A binder for this site on a Campylobacteraceae beta-lactamase faces a mixed chemical problem. The surface is largely helical, with greasy side chains lying among acidic and basic ones. Covering the former pays, but burying a charge without a partner is costly.

The target sequence: MKKITKILVFSIPIFFLGCTAQNQGVKPSATTQSGKQDSQIVQKATTNLAQICDGLSIADCAYKGDKFYNQGDFRSAIYAYDTNCARQDVNSCLKMAKMFEKGEGVSVSKAAALDIYERACYSGNTPSCKDMQRLQK

The starting binder, a 117-residue nanobody: EVQLVESGGGLVQPGGSLRLSCVGSGRILMLYRTGWYRQAPGQEPEFLARISVVDITDYADSVKGRFTISRDLAKSTVYLQMDYLKPEDTAVYYCNAYRLLSSDSAWGQGTQVTVSS

Predicted starting complex, target first:
């Protein structure tokens, strides 16, 4: 009887994957003009995408994801949203779902999008119920 | 509820390689974050590697460069390739999966890896 499945779970280790919000430097100005240079610097910084939100709060990681998304760097954006979604930030999960629908940063997957919308809908996010129904046709 | 079954464990000499497999059934594995952990007798479980639904990989420092997580969604399988094995890698290896927007997780039964000279 192989039942490691309930390790008593004194830890869902995913929460311990080093997302420790610690020393954050002074937040750089969000209005720096040269958006292209900022995009290049941000792209270089995200070549280590597993660490894209290391030490960031859910809010700061969401802001970073939105910044990448608005710059068209969908790969970096979806990695930030995935990190937040693992921390149960529903809004970041929903942004991922929309990106799965459009194939932004990932291959198109209506199945992944639908699963996220279903989970969000059943947890009380009413707008997600409309997206769920739309994908079920 | 995904169901997970590990395989590929066994006895191997130091410096050898093994590939562990974790086959998921019940639901499409791409909907889950999956990972590998190990537990030696008398120790707490140790995180080894994780692969997200968007293929972000993350590794514990103790195995970085030696272990590689990957997945083949067509086969509903997550792999752990283990190279340059050492006696301290001896443990029971578990895969796990958890669904987005859920705190519930599924674990496999474990597969024994023994590295012995």
């Amino acid at each position: 009887m192989k039942k490691i499945t309930k390790i008593l779970v004194f830890s869902i280790p995913i929460f311990f994957l080093g997302c420790t919000a610690q020393n954050q430097g002074v937040k750089p100005s969000a209005t720096t003009q040269s958006g292209k240079q900022d995009s290049q610097i941000v792209q270089k910084a995200t070549t280590n995408l597993a660490q894209i939100c290391d030490g960031l709060s859910i809010a700061d990681c969401a802001y970073k994801g939105d910044k990448f998304y608005n710059q068209g760097d969908f790969r970096s954006a979806i990695y930030a949203y995935d990190t937040n979604c693992a921390r149960q930030d529903v809004n970041s999960c929903l942004k991922m779902a929309k990106m799965f629908e459009k194939g932004e940063g990932v291959s198109v997957s209506k199945a992944a999008a639908l699963d996220i919308y279903e989970r969000a809908c059943y947890s009380g996010n009413t707008p997600s119920c409309k997206d769920m129904q739309r994908l079920q046709k | 509820e995904v169901q997970l079954v590990e395989s590929g464990g066994g006895l191997v000499q130091p410096g050898g390689s093994l590939r562990l497999s974790c086959v998921g059934s019940g639901r499409i594995l791409m909907l889950y974050r999956t990972g590998w952990y190990r537990q030696a007798p008398g120790q707490e479980p140790e995180f080894l590697a994780r692969i997200s639904v968007v293929d972000i990989t993350d590794y514990a420092d103790s195995v970085k460069g030696r272990f590689t997580i990957s997945r083949d969604l067509a086969k509903s399988t997550v792999y752990l390739q283990m190279d340059y094995l050492k006696p301290e890698d001896t443990a029971v290896y578990y895969c796990n999966a958890y669904r987005l927007l859920s705190s519930d997780s599924a674990w496999g039964q474990g597969t024994q890896v023994t590295v012995s000279s």

All structures and binding effects here are computed, with none measured at the bench. Numbering runs sequentially along each chain, without an antibody scheme. Each variant is built on, and compared with, the working design, meaning the best so far.

## D58T

Binder Asp58, in the CDR2 loop, grazes target Leu17. Is predicted binding weaker or stronger with D58T?

Neither, so the working design stays. Thr58 finds no lasting partner and the binder moves, suggesting the light contact adds little.

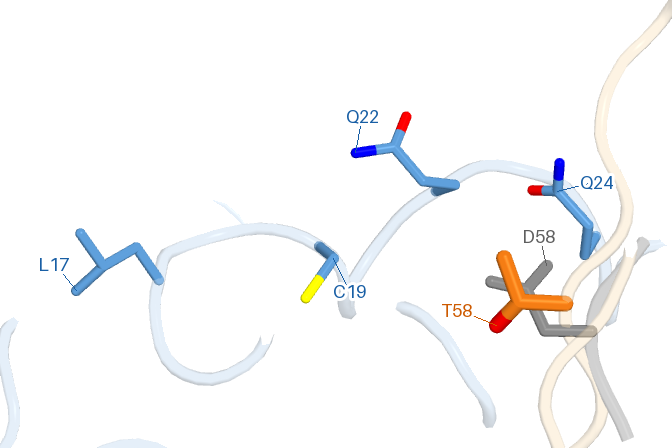
D58T near target Leu17 and Cys19, with the old side chain gray, the new one orange and target residues blue. These views use one predicted model apiece and draw its polar contacts as dashes; the text counts only contacts that most of the models share.

## T57N, R99S and S102A

Binder Thr57 brushes target Ala50. In CDR3, Arg99 forms a salt bridge with target Asp115 and lies against target Arg119, to which binder Ser102 hydrogen-bonds. Could T57N, R99S and S102A boost binding?

No, they are predicted to reduce it. Ser99 hydrogen-bonds to target Arg119, Ala102 skims target Gln88, and Asn57 has no stable contact. The lost salt bridge is a plausible cause, though it is not isolated here.

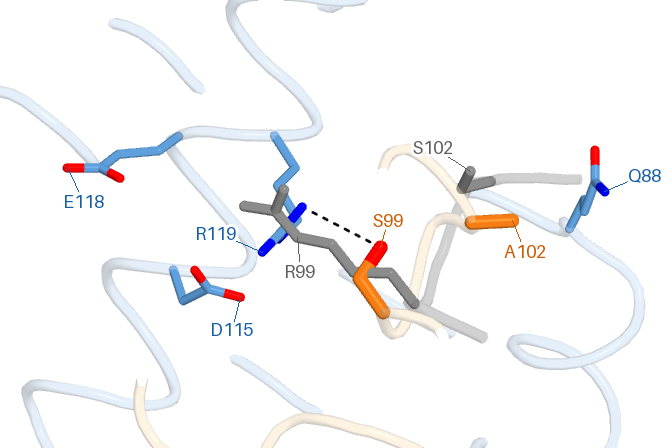
R99S and S102A with target Gln88, Asp115 and Arg119.

## I56Y

Binder Ile56, in CDR2, rests against target Ala50, Tyr79 and Asp82. What happens to predicted affinity with I56Y?

It holds steady, and the mutation is not kept. Tyr56 meets target Leu49 and Tyr79, perhaps offsetting the hydrogen bonds that CDR3 loses to target Arg119.

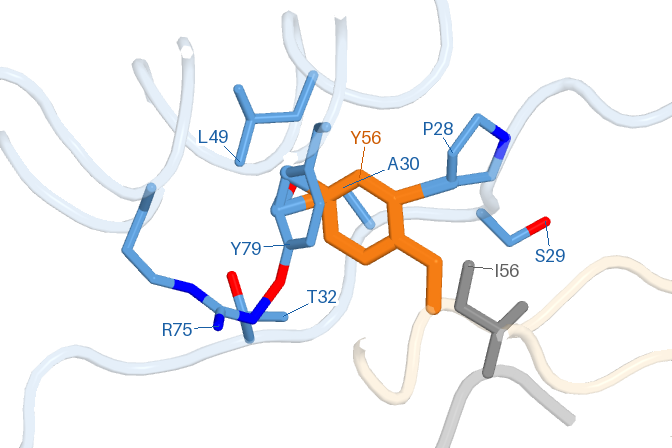
I56Y with target Leu49, Arg75 and Tyr79.

## R33G

Binder Arg33, in CDR1, leans on target Ala86. How does R33G change binding?

It erodes predicted binding. Gly33 no longer holds on to the target, and the binder repositions. Both the missing side chain and glycine's flexibility could contribute.

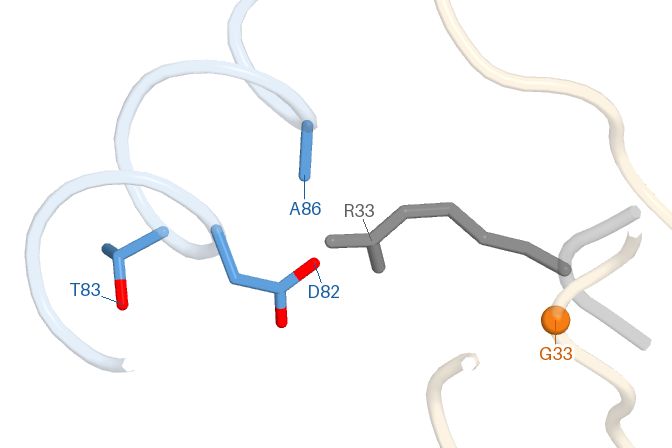
R33G with target Asp82, Thr83 and Ala86.

## S52N

Binder Ser52, in CDR2, hydrogen-bonds to target Asp82. Could S52N give a tighter hold?

No, the predicted hold is far looser. The binder cannot be placed reliably, so its contacts are unknown. Asparagine can also donate a hydrogen bond, but may be too long for this spot.

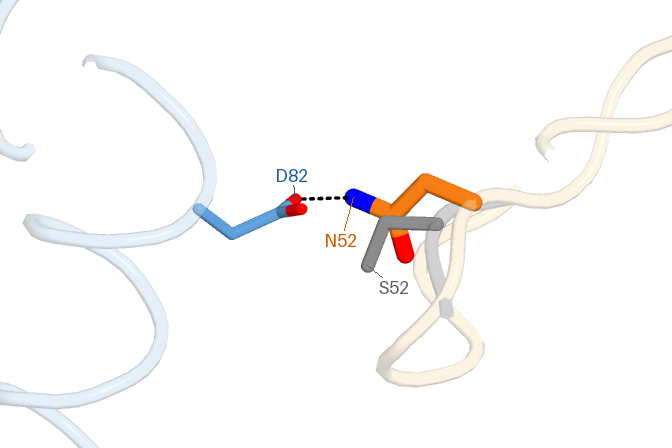
S52N with target Asp82.

## Y98G

Binder Tyr98, in CDR3, lies against target Ile14. Is the binder weaker or stronger with Y98G?

Neither, by prediction, and the working design is unchanged. Gly98 makes no persistent contact, so the aromatic ring appears dispensable.

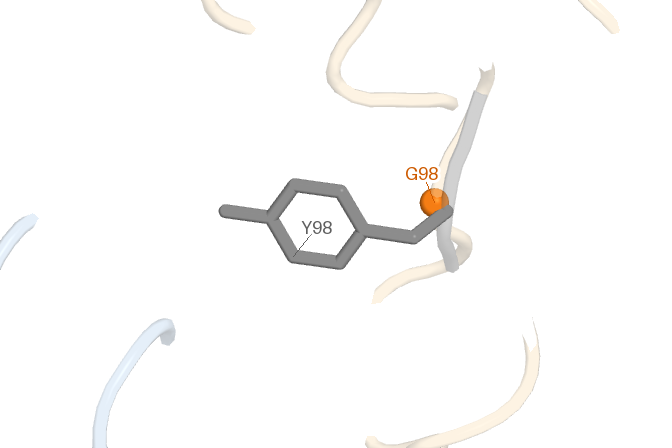
Y98G, with the old binder overlaid on the new pose.

## L101Q, S102R and S103G

In CDR3, Leu101 nestles among target Val90, Cys93, Arg119 and Ala120. Its backbone and binder Ser102 both hydrogen-bond to that arginine, while Ser103 has no regular partner. Could L101Q, S102R and S103G boost binding?

No, predicted binding drops sharply, and no trustworthy complex emerges. Polar glutamine in a greasy patch could be responsible, as could a new positive charge beside target Arg119.

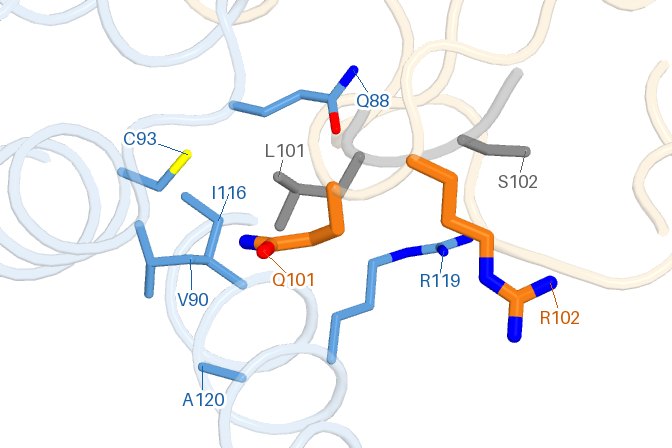
L101Q and S102R with target Val90, Cys93, Arg119 and Ala120.

## R99N

Binder Arg99 pairs with target Asp115 but also sits near the like charge of target Arg119. How does predicted affinity respond to R99N?

It falls steeply, leaving the binder's placement uncertain. Short, neutral asparagine cannot form the salt bridge, which probably outweighs any repulsion it relieves.

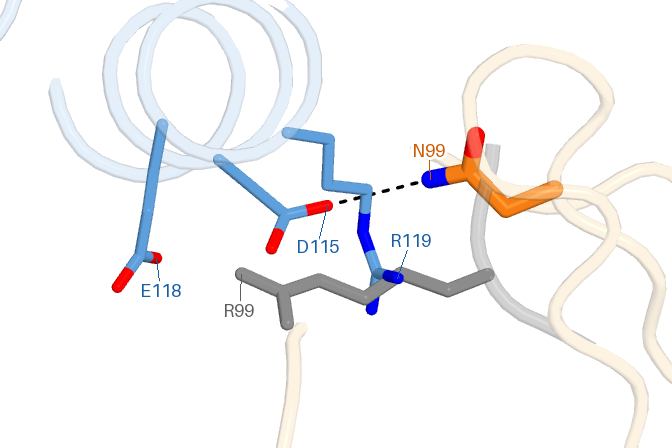
R99N with target Asp115, Glu118 and Arg119.

## L31K, D58P and Y98I

Binder Leu31, in CDR1, contacts target Ala112 and Asp115. Binder Asp58 grazes target Leu17, and Tyr98 meets target Ile14. What do L31K, D58P and Y98I do to binding?

They erode it in the model. Lys31 retains only the contact with target Asp115, while Pro58 and Ile98 have no steady partners. Lost nonpolar contact or strain from proline may be the cost.

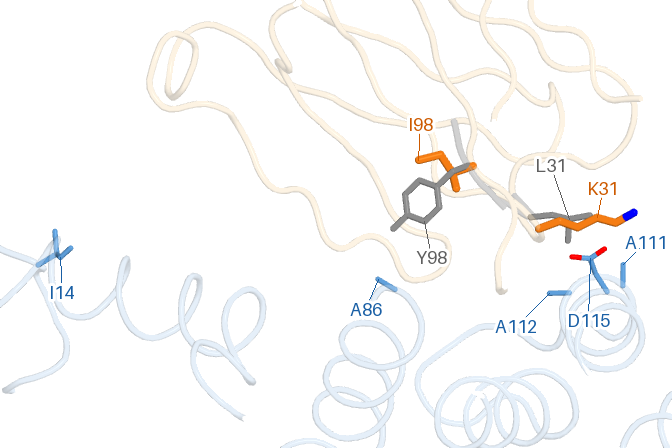
Y98I and L31K with target Ile14, Ala112 and Asp115.

## R33E, V53S and L100F

Binder Arg33 touches target Ala86, and Val53 skims target Asp82, Met96 and Phe100. Binder Leu100 sits against target Cys85 and Ile116. Could R33E, V53S and L100F tighten the hold?

No, the computed hold is much looser, with no dependable structure. Glutamate might be repelled by target Asp82, or phenylalanine might crowd its neighbors, but the effects cannot be separated.

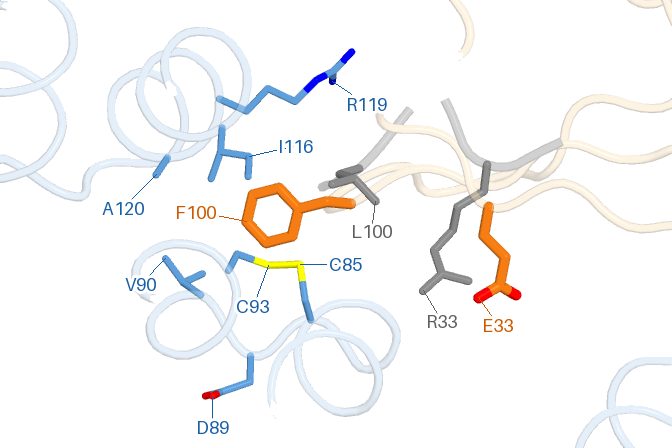
L100F and R33E with target Cys85, Cys93 and Ile116.

## R27H, S52D and Y98R

Binder Arg27, in CDR1, has no stable contact, whereas Ser52 bonds to target Asp82 and Tyr98 meets target Ile14. Is binding weaker or stronger with R27H, S52D and Y98R?

Weaker, the prediction says. Asp52 hydrogen-bonds to target Tyr79 but brings negative charge close to target Asp82, a likely penalty. Arg98 brushes target Ala86 and Gln88, and His27 stays unengaged.

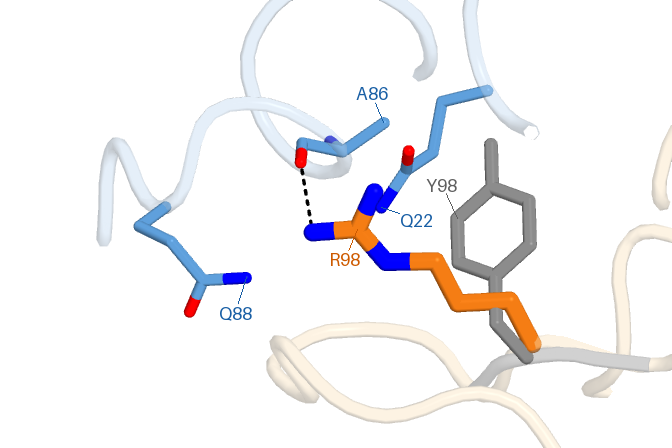
Y98R near target Ala86 and Gln88, with the old binder overlaid on the new pose.

## V54Y

Binder Val54, in CDR2, is surrounded by target Ile78, Tyr79, Asp82, Phe100 and Val106. Could V54Y boost binding?

No, it is predicted to reduce binding greatly. No convincing arrangement is found, and tyrosine is probably too large for the pocket.

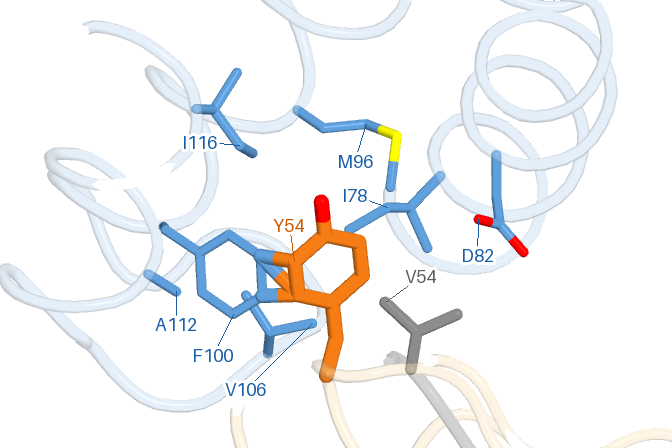
V54Y with target Ile78, Met96, Phe100 and Val106.

## Y98K

Binder Tyr98 still rests on target Ile14. Where does predicted affinity go with Y98K?

It rises, and Y98K joins the working design. Lys98 only grazes target Gln88, while the binder resettles and its Met30 reaches target Ser109. Since glycine was neutral here, removing the ring seems insufficient, but the contacts do not clearly explain lysine's advantage.

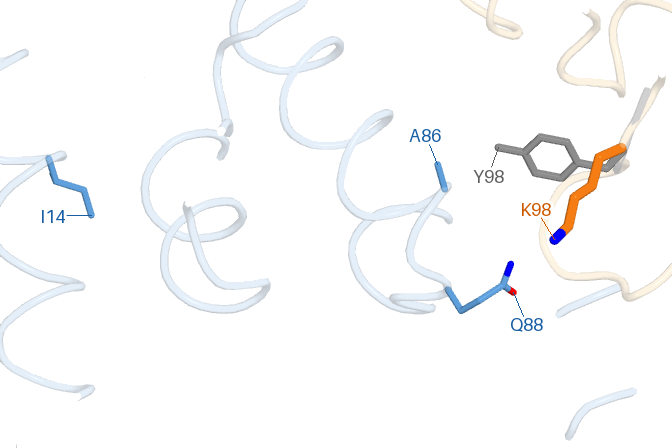
Y98K with target Ile14, Ala86 and Gln88.

## S52I

The hydroxyl of binder Ser52 bonds to target Asp82. How does S52I alter binding?

It severely erodes predicted binding. Ile52 lies against target Tyr79, and binder Val54 loses touch with target Asp82 and Phe100. New CDR1 contacts with target Phe100 and Ile116 apparently cannot repay the lost hydrogen bond and disturbed pocket.

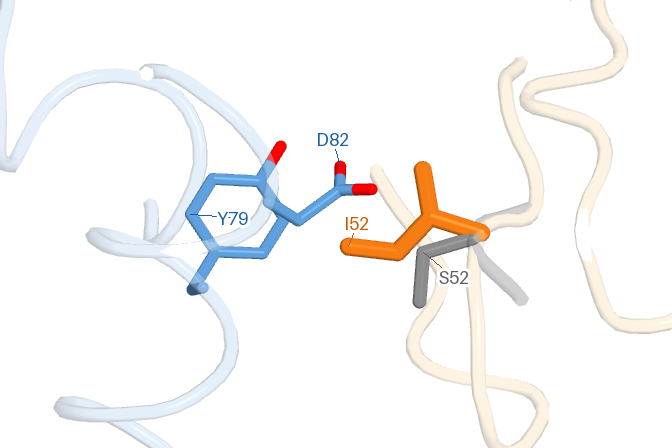
S52I near target Tyr79 and Asp82, with the old binder overlaid on the new pose.

## L101T

Binder Leu101 covers target Val90, Cys93, Arg119 and Ala120. Could L101T give a firmer grip?

No, the modelled grip is far looser. Thr101 contacts target Cys93, Ile116 and Arg119 but misses Val90 and Ala120. The shorter, more polar side chain probably underfills this patch, a loss that outweighs a new salt bridge from binder Arg33 to target Asp82.

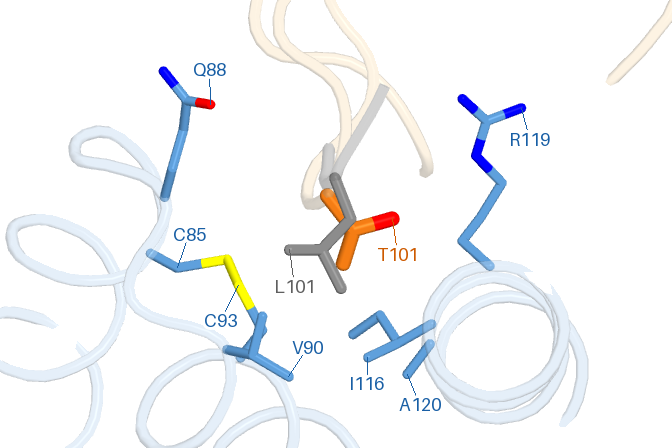
L101T with target Val90, Cys93, Ile116 and Ala120.

## D55G, I56G and L100P

Binder Asp55 has no lasting partner, Ile56 meets target Ala50, Tyr79 and Asp82, and Leu100 meets target Cys85 and Ile116. Is binding weaker or stronger with D55G, I56G and L100P?

Stronger, by prediction, and all three enter the working design. Pro100 stays against target Ile116 and adds a backbone hydrogen bond to target Arg119, while both glycines skim target Tyr79. Proline may brace CDR3 and the glycines may let CDR2 settle, but no single mutation can take the credit.

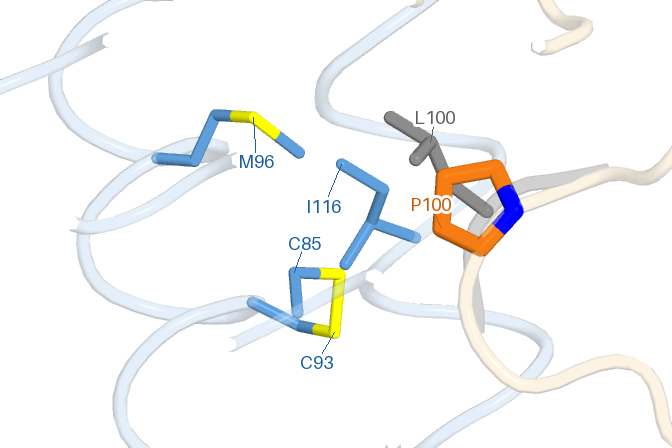
L100P near target Cys85 and Ile116, with the old binder overlaid on the new pose.

## D58T revisited

Binder Asp58 now brushes target Gln51. Could D58T boost binding in this setting?

Yes, it is predicted to, and the working design adopts it. Thr58 again has no steady partner, though binder Met30 regains the contact with target Ser109 that the previous variant lost. The benefit seems indirect and dependent on the intervening mutations.

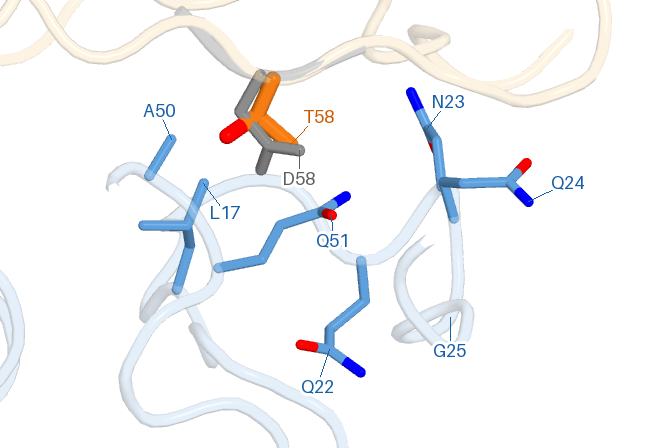
D58T with target Leu17, Ala50 and Gln51.

## V54A

Binder Val54 now touches target Ile78, Tyr79, Asp82, Met96, Phe100 and Val106, with a backbone hydrogen bond to Tyr79. What does V54A do to predicted affinity?

It falls, so valine stays. Ala54 keeps target Ile78, Tyr79 and Asp82 but loses the rest. Although the backbones of binder Val53 and Ala54 now bond to target Asp82, alanine probably leaves too much of the pocket empty.

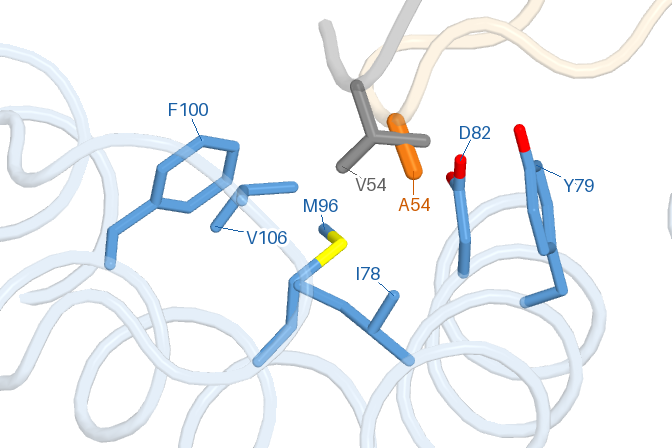
V54A with target Ile78, Tyr79, Asp82, Met96, Phe100 and Val106.

## What this target wants

The best design carries D55G, I56G, D58T, Y98K and L100P. It is predicted to bind far better than the start, with a confidently modelled interface.

Its sequence: EVQLVESGGGLVQPGGSLRLSCVGSGRILMLYRTGWYRQAPGQEPEFLARISVVGGTTYADSVKGRFTISRDLAKSTVYLQMDYLKPEDTAVYYCNAKRPLSSDSAWGQGTQVTVSS

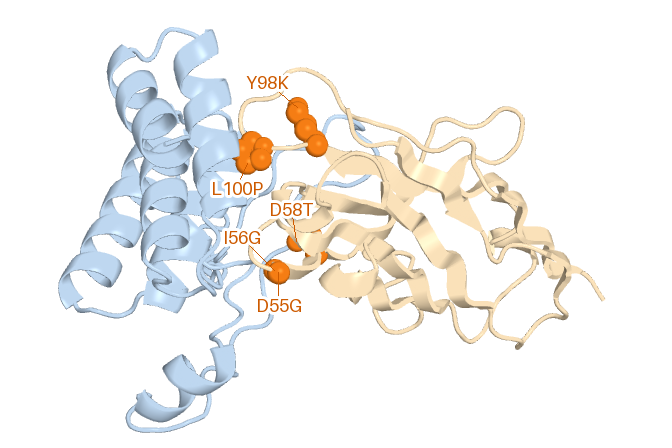
The final complex, with the target pale blue, the binder pale orange and mutated side chains as orange spheres.

The predictions favor two well-fitted aliphatic anchors on the binder. Val54 occupies the pocket around target Ile78, Met96 and Phe100, where alanine appears too small and tyrosine too large. Leu101 covers target Val90, Cys93 and Ala120. Two polar links accompany them, from the binder's small Ser52 to target Asp82 and from its long, positive Arg99 to target Asp115.

Around that core, the predictions favor keeping binder Leu31 and Arg33, with Lys98, the combination of Gly55, Gly56 and Pro100, and Thr58 in that setting. They argue against bulkier or acidic residues at 52, resizing 54, short neutral residues at 99 and polar ones at 101.